# An antibody against the acidic sheet of a bacterial cytoplasmic protein

The site on this bacterial cytoplasmic protein posed a problem of mixed chemistry. Its strands displayed carboxylates, which are costly to bury without a partner, beside hydrophobic side chains and a few basic ones. An antibody Fv had to accommodate them all at close quarters. All structures and binding outcomes here were computed, and none came from an assay.

Target sequence: MWIGCLEIELYLPGINSLKEKRVILKSIKSKLRAKYNVGVAEIGDNDKWQRAVLGIVGISNDRREINSQLDQILNWLDKEREFDILDYEVKFY

Starting Fv, numbered sequentially along each chain: VH: DVQLVESGGGLVQPGGSLRLSCTVSGITIRYRAFTWVRQAPGKGLEYIGYIFGGDNPYYADSVKGRFTISKDTSKNTVYLQMNSLRAEDTAVYYCARYRRYYANLSLWGQGTLVTVSS VL: DIQMTQSPSTLSASVGDRVTITCQSSQNIYDNKYLSWYQQKPGKAPKLLIYWAKTLQSGVPSRFSGSGSGTEFTLTISSLQPDDFATYYCAGAFDDNSLTFGQGTKLEIK

Folding the sequences together gives this model.
Amino acid sequence: MWIGCLEIELYLPGINSLKEKRVILKSIKSKLRAKYNVGVAEIGDNDKWQRAVLGIVGISNDRREINSQLDQILNWLDKEREFDILDYEVKFY
Amino acid sequence: DVQLVESGGGLVQPGGSLRLSCTVSGITIRYRAFTWVRQAPGKGLEYIGYIFGGDNPYYADSVKGRFTISKDTSKNTVYLQMNSLRAEDTAVYYCARYRRYYANLSLWGQGTLVTVSS
Amino acid sequence: DIQMTQSPSTLSASVGDRVTITCQSSQNIYDNKYLSWYQQKPGKAPKLLIYWAKTLQSGVPSRFSGSGSGTEFTLTISSLQPDDFATYYCAGAFDDNSLTFGQGTKLEIK
């Protein structure tokens, strides 16, 4: 059994409040859960308007399947116009 | 195993140009942040600049307009292009993994020496 | 201009001593926590010791600790070992987009 954790840092240039950030993040989390079999949470920069750190976790019996899924998630996030990817890291358990 | 290996250092005349490479193995550089830090002989560390997951780099004032940081994801390599070099640019140049969430430099290369001298 | 000032610049000490190195910033460190400490031995790259002011990096001996907030931060080595003679740097963030090193503290054998 493999658990993959994606830590991803986002920049949200078009917003001016924590309320606006929360609306965007709620939408992103909902779309990720609907499209992928993953858990999603905001794990950092919760008090920043234009920053967010998301934690995304997947489970599989095949590490390559998790790698492929996390790559798909990264590519999907890169296409979203509401934010930019600043940095990320992946850990496996 | 993640490694950063700098190359391209050497002797160059004032006013010259040099490109440093940071070849990364064990992780891909796409969407990841990296930085360059230099250290003049017998001196402290000086932060040169960084490049985020996108291609929007930041530079210290001492090198702005002369140095350019870029990535080539197909070669998994981060570059530092140095132009209009001066004697005060003589240093060991390190590349490092920049973890923005932690505001730290978690992994460093071995460094490459650049000497700017007539 | 934002400055990070370390004190002392040079410190002489013996094995077994408790040593403290101070890093003072000209402005508040971002979120009062975005400060890190590095160790560098001659001819080697720096090594991360502490991040978020107080959090010990994995694989770093527990004799190292960090404290402080705002504008003043300290690195403490509780019982100095021979391997600890090196130069130490702090680095602080003052906004999302800047990182500044202190000038360094050289820790020498007495």

In the starting model, heavy-chain CDR-H1 and CDR-H2 lay along the target strand around L86, CDR-H3 faced target E7, E9, D87 and E89, and the light chain met target K48 and R51. A script chose the mutations, and each mutant was built on the current lead and compared with it.

## The flanks of the site

Heavy-chain R100K with light-chain Y30N was predicted to fall far short of the starting design. R100 had rested against target E9 and paired with D45, while Y30 had leaned on target K48. The mutant could not be placed reliably on the target. Lysine preserved the charge, so the guanidinium group, the aromatic ring or both may have mattered.

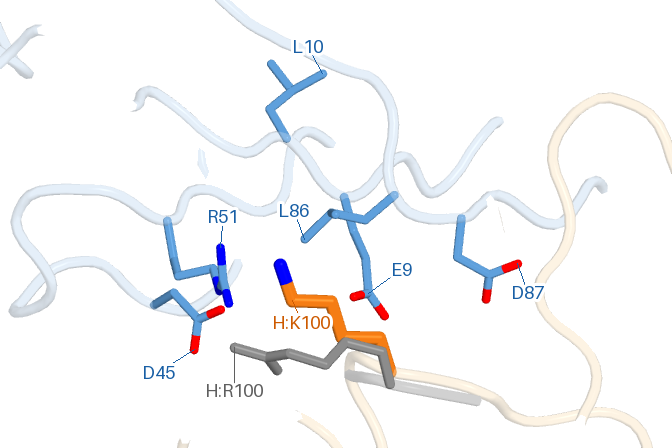
Heavy-chain R100K laid onto the earlier pose near target E9, D45 and R51, with the old side chain gray, the new one orange and the target blue. These views use one predicted model apiece and draw its polar contacts as dashes; the text follows the consensus of the predictions, so the two can differ.

With heavy-chain Y31A/Y102K applied, predicted binding was greatly reduced. Y31 had covered target L74, I85 and Y88 and hydrogen-bonded to D78, while Y102 had hydrogen-bonded to target E7. No dependable complex emerged, and either loss could have been responsible.

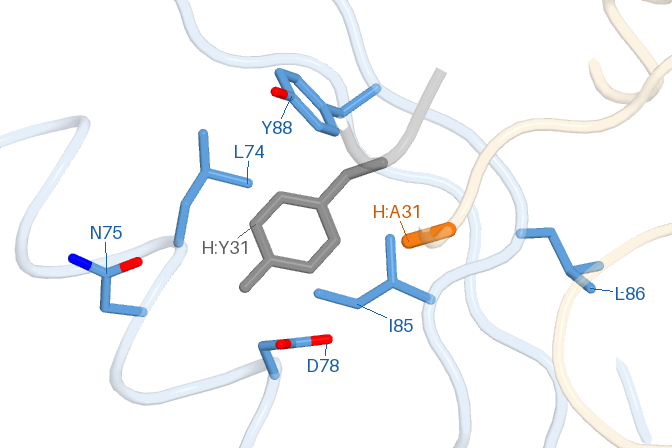
Heavy-chain Y31A with target L74, D78, I85 and Y88.

## Along the D84–E89 strand

The heavy-chain F52V/G54N mutant was a keeper, expected to bind better, and became the current lead. Valine retained the phenylalanine's contact with target L86, while N54 found no lasting partner. Heavy-chain Y31 and R100 gained backbone hydrogen bonds to target D87, although the heavy-chain R99 salt bridge to D87 and that of R100 to D45 disappeared. A better fit along the strand may have outweighed those losses.

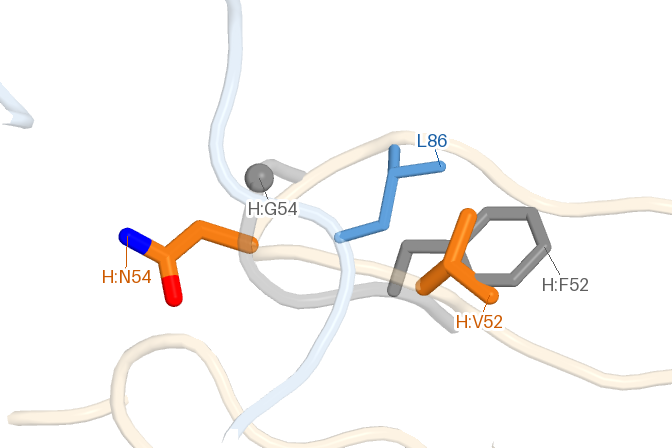
Heavy-chain F52V/G54N with target L86.

Heavy-chain Y31G/V52L outperformed the current lead in the prediction and replaced it. Leucine stayed against target L86, and heavy-chain R99 recovered its bridge to target D87. Glycine gave up the tyrosine's hydrogen bonds and packing, merely grazing target I85 through Y88. The contacts did not readily explain the gain, but the ring was evidently dispensable here, which shifted suspicion for the earlier Y31A/Y102K result toward position 102.

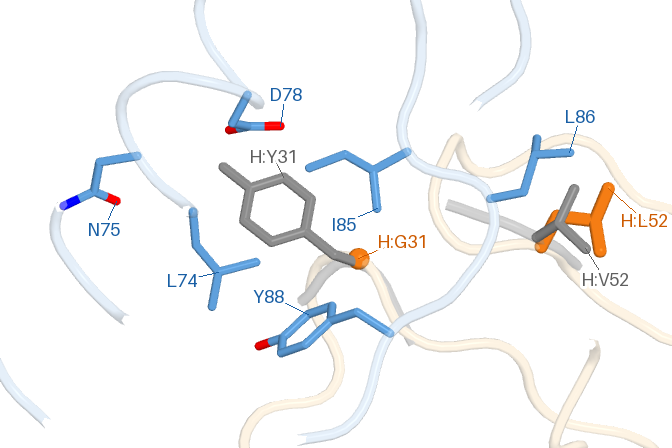
Heavy-chain Y31G/V52L with target D78, I85, L86 and Y88.

With heavy-chain R99E and light-chain Y30R applied, modelled binding dropped sharply. R99 had bridged target E7 and D87, and Y30 had contacted target D45 and K48. The mutant had no credible placement. Both mutations plausibly introduced repulsion, setting a glutamate among acids and an arginine beside a lysine.

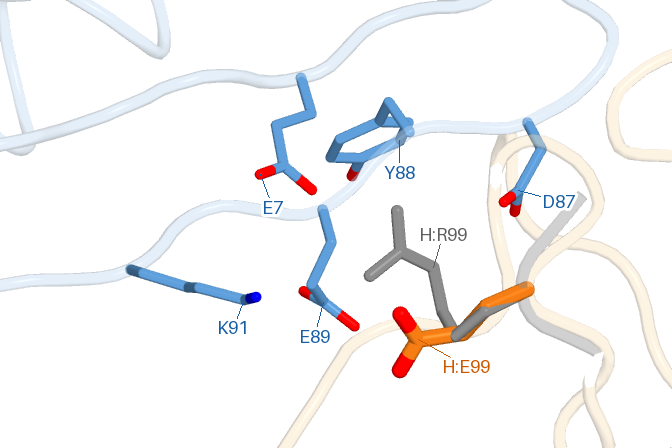
Heavy-chain R99E laid onto the earlier pose among target E7, D87, E89 and K91.

The heavy-chain L52D/N54T mutant was dropped, with far weaker predicted binding. In the current lead, N54 had settled against target D84 and L86, hydrogen-bonding to D84 and pairing backbone to backbone with I85. Threonine kept only a nonspecific contact with D84. Aspartate at 52 nearly lost touch with target L86, as might be expected of a carboxylate facing a hydrocarbon.

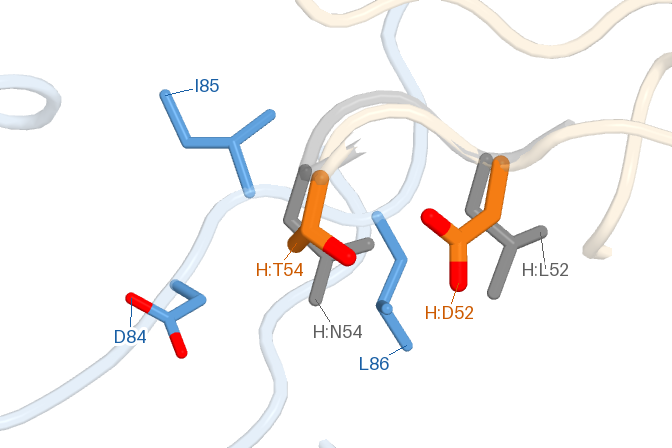
Heavy-chain L52D/N54T with target D84, I85 and L86.

## CDR-H3 over the carboxylates

Heavy-chain R97H/Y102H underperformed the current lead by a wide computed margin. R97 had bridged target D87 and E89 and hydrogen-bonded to the Y88 backbone, while Y102 had bonded to target E7 and K91. No convincing complex formed. Histidine, shorter than either and mostly neutral, probably could not reproduce these networks.

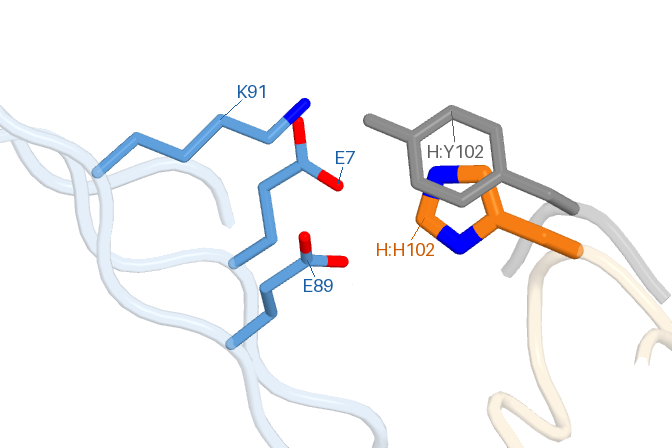
Heavy-chain Y102H with target E7, E89 and K91.

With heavy-chain N54G/R100N applied, binding was predicted to be much weaker. Glycine kept only a backbone hydrogen bond to target D84, and N100 exchanged the arginine's contacts with target E9 and D87 for one with L86. The antibody shifted, and heavy-chain R32 and A33 lost their bonds to target E89 and D87. Heavy-chain R30 left target D78 for D71 and N75, apparently poor compensation for a loosened grip on the strand.

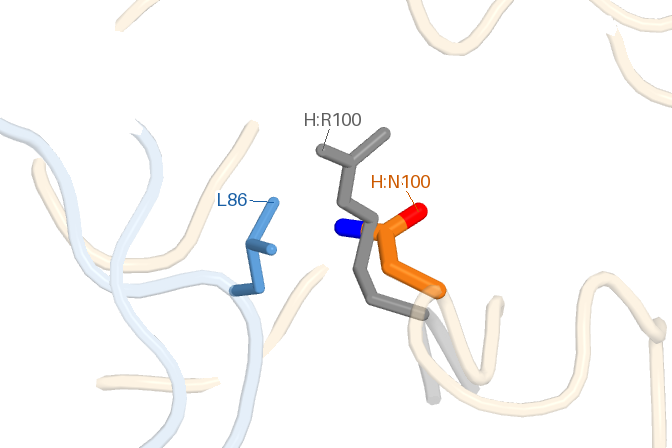
Heavy-chain R100N near target L86, with the old binder laid onto the new pose.

The heavy-chain R97M/Y101R mutant was discarded as a far poorer predicted binder. Its position on the target was left undetermined. Methionine could not replace the R97 salt bridges, and arginine put a charge where Y101 had lain against hydrophobic target I43 and V53 and bonded to the I43 backbone. Either could have been costly.

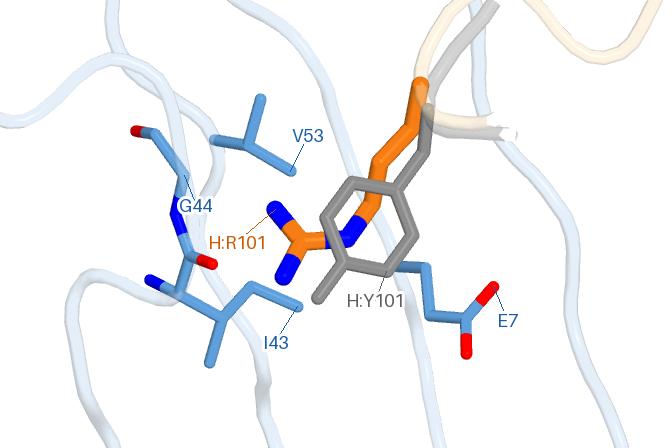
Heavy-chain Y101R laid onto the earlier pose near target E7, I43, G44 and V53.

Heavy-chain R100L with light-chain N97D was computed to outperform the current lead and took its place. Leucine surrendered a salt bridge to target E9 but kept the backbone bond to D87, reached L86 and removed a positive charge near R51. Light-chain D97 turned a hydrogen bond with that same R51 into a salt bridge. Heavy-chain Y101 and light-chain Y30 and D95 also gained hydrogen bonds to target E9, N46 and K48, respectively. Both mutations seemed to suit R51, though their contributions were not separated.

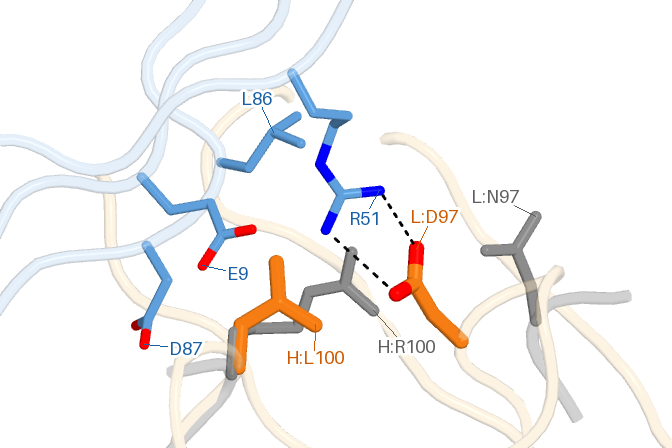
Heavy-chain R100L and light-chain N97D with target E9, R51, L86 and D87.

With heavy-chain G53V/R97L applied, expected binding fell steeply. G53 had paired its backbone with that of target L86, an approach that a branched side chain might obstruct. Leucine at 97 offered target D87 and E89 no countercharge, and the model settled on no trustworthy arrangement.

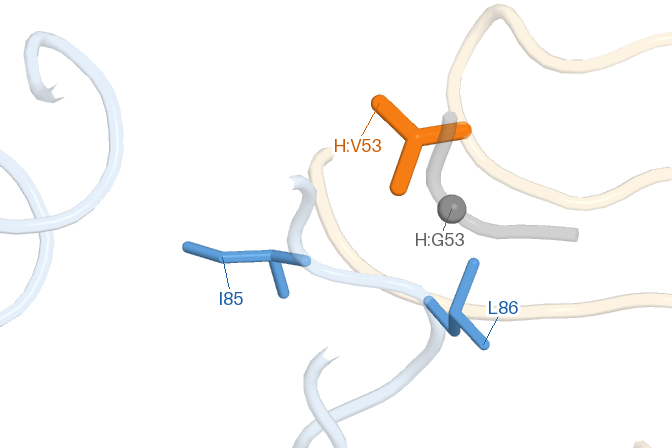
Heavy-chain G53V laid onto the earlier pose beside target I85 and L86.

The heavy-chain L100F/Y102S mutant was set aside, predicted to bind far worse. Phenylalanine kept the leucine's contacts and also reached target R51, whereas serine lost the tyrosine's bonds to target E7 and K91. Heavy-chain Y101 slid from target I43 toward G44. The missing tyrosine looked the likelier cause, although the larger ring could have displaced the loop.

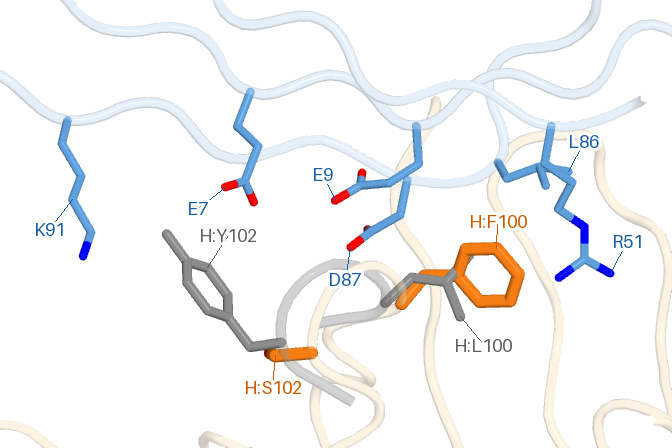
Heavy-chain L100F/Y102S with target E7, E9, R51, L86, D87 and K91.

## Where the heavy-chain loops converge

Heavy-chain L52K/R97F trailed far behind the current lead in predicted binding. L52 by now only brushed target L86, but lysine brought a charge toward that hydrophobic side chain. Phenylalanine could not form the R97 salt bridges to target D87 and E89, and no binding mode could be assigned with confidence.

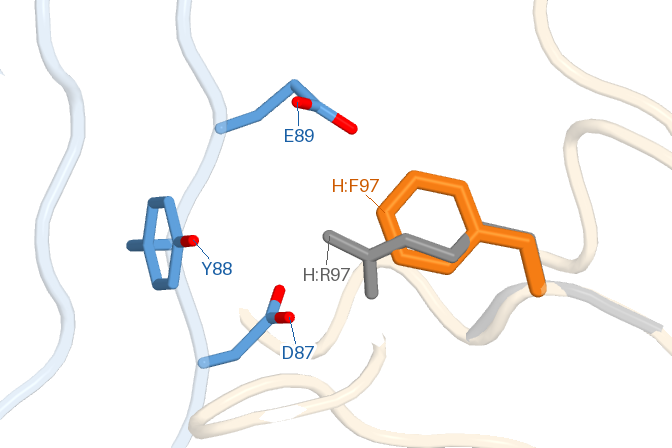
Heavy-chain R97F laid onto the earlier pose near target D87, Y88 and E89.

With heavy-chain N54E/L100I applied, modelled binding was severely reduced. No reliable placement was found. Glutamate would have faced target D84, the asparagine's former hydrogen-bond partner, making repulsion a reasonable suspect. Isoleucine preserved hydrophobicity, but its branch might have strained the backbone bond to target D87.

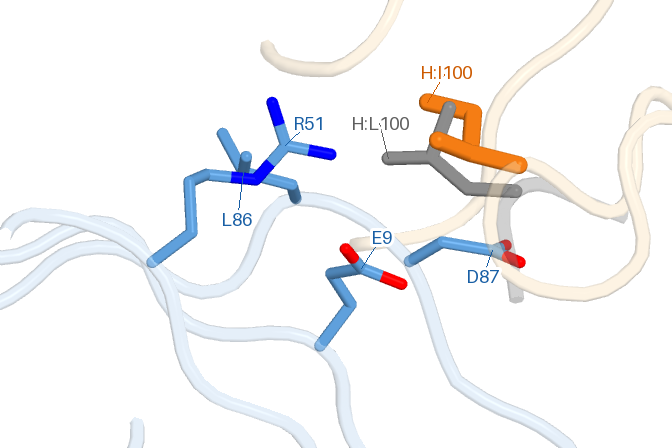
Heavy-chain L100I laid onto the earlier pose near target E9, R51, L86 and D87.

The heavy-chain L52P/R97K mutant was passed over, with weaker predicted binding. Proline contacted target L86, and lysine retained the bridge to D87 but lost E89 and the Y88 backbone. Heavy-chain R32 also lost target E89, and light-chain Y30 lost N46, though heavy-chain G31 gained a backbone bond to D87. This was the mildest setback among mutants at heavy-chain 97, suggesting that charge did part of the job and arginine's broad guanidinium the rest.

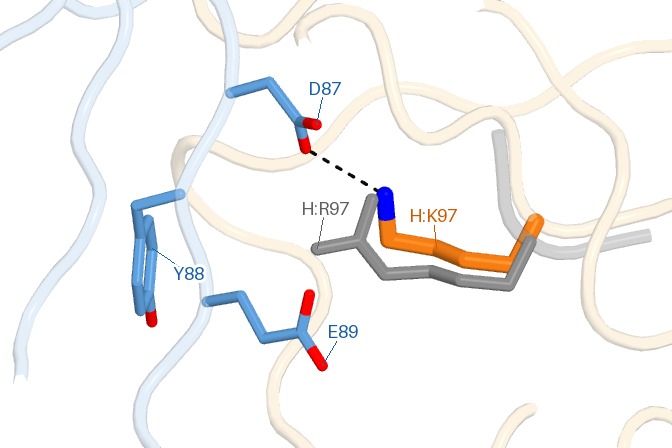
Heavy-chain R97K with target D87, Y88 and E89.

Heavy-chain G31H/N56R roughly matched the current lead in the prediction and was not carried forward. Histidine restored tyrosine-like contacts with target D78, I85 and Y88, while neither residue at 56 engaged the target consistently. Filling the space at 31 brought no evident benefit.

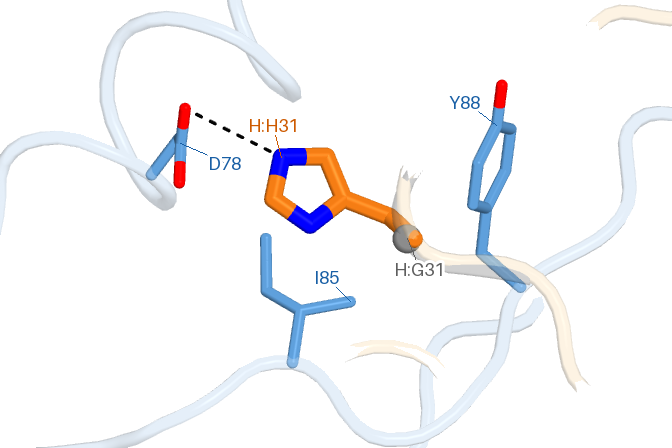
Heavy-chain G31H with target D78, I85 and Y88.

## The resulting interface

The best design carried heavy-chain Y31G/F52L/G54N/R100L and light-chain N97D. It was predicted to bind far better than the starting Fv, through a confidently modelled interface.

Final Fv: VH: DVQLVESGGGLVQPGGSLRLSCTVSGITIRGRAFTWVRQAPGKGLEYIGYILGNDNPYYADSVKGRFTISKDTSKNTVYLQMNSLRAEDTAVYYCARYRLYYANLSLWGQGTLVTVSS VL: DIQMTQSPSTLSASVGDRVTITCQSSQNIYDNKYLSWYQQKPGKAPKLLIYWAKTLQSGVPSRFSGSGSGTEFTLTISSLQPDDFATYYCAGAFDDDSLTFGQGTKLEIK

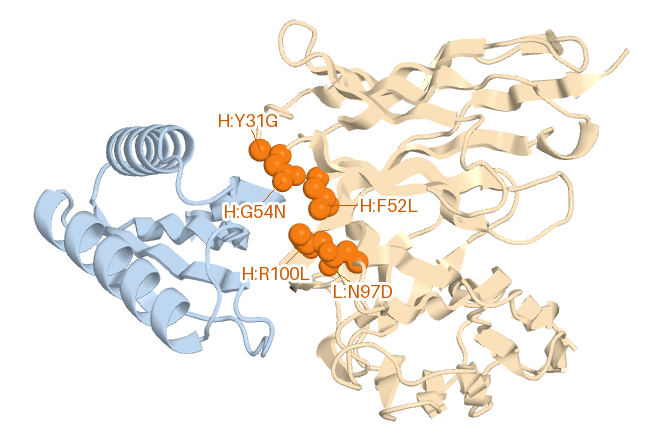
The whole final complex, with the target pale blue, the binder pale orange and side chains that differ from the start as orange spheres.

## What this target wants from a binder

The predictions favored a close fit along the target's D84–E89 strand, with backbone hydrogen bonds from heavy-chain A33, G53, N54 and L100. Arginines at heavy-chain 32, 97 and 99 served the acidic cluster of target E7, D87 and E89, and heavy-chain R30 paired with target D78. Tyrosines suited heavy-chain 101, against target I43 and V53, and 102, between target E7 and K91.

Positive charge was not favored everywhere. The preferred design had leucines at heavy-chain 52 and 100 near target L86, a neutral asparagine at heavy-chain 54 beside D84, and an aspartate at light-chain 97 opposite R51. Light-chain Y30 stayed against target K48, while heavy-chain 31 needed no side chain.

The models argued against replacing heavy-chain R97 or Y102, adding bulk at heavy-chain 53, placing charge at heavy-chain 52, or putting acids at heavy-chain 54 or 99. Because the mutations always came in pairs, each of these preferences remained an inference.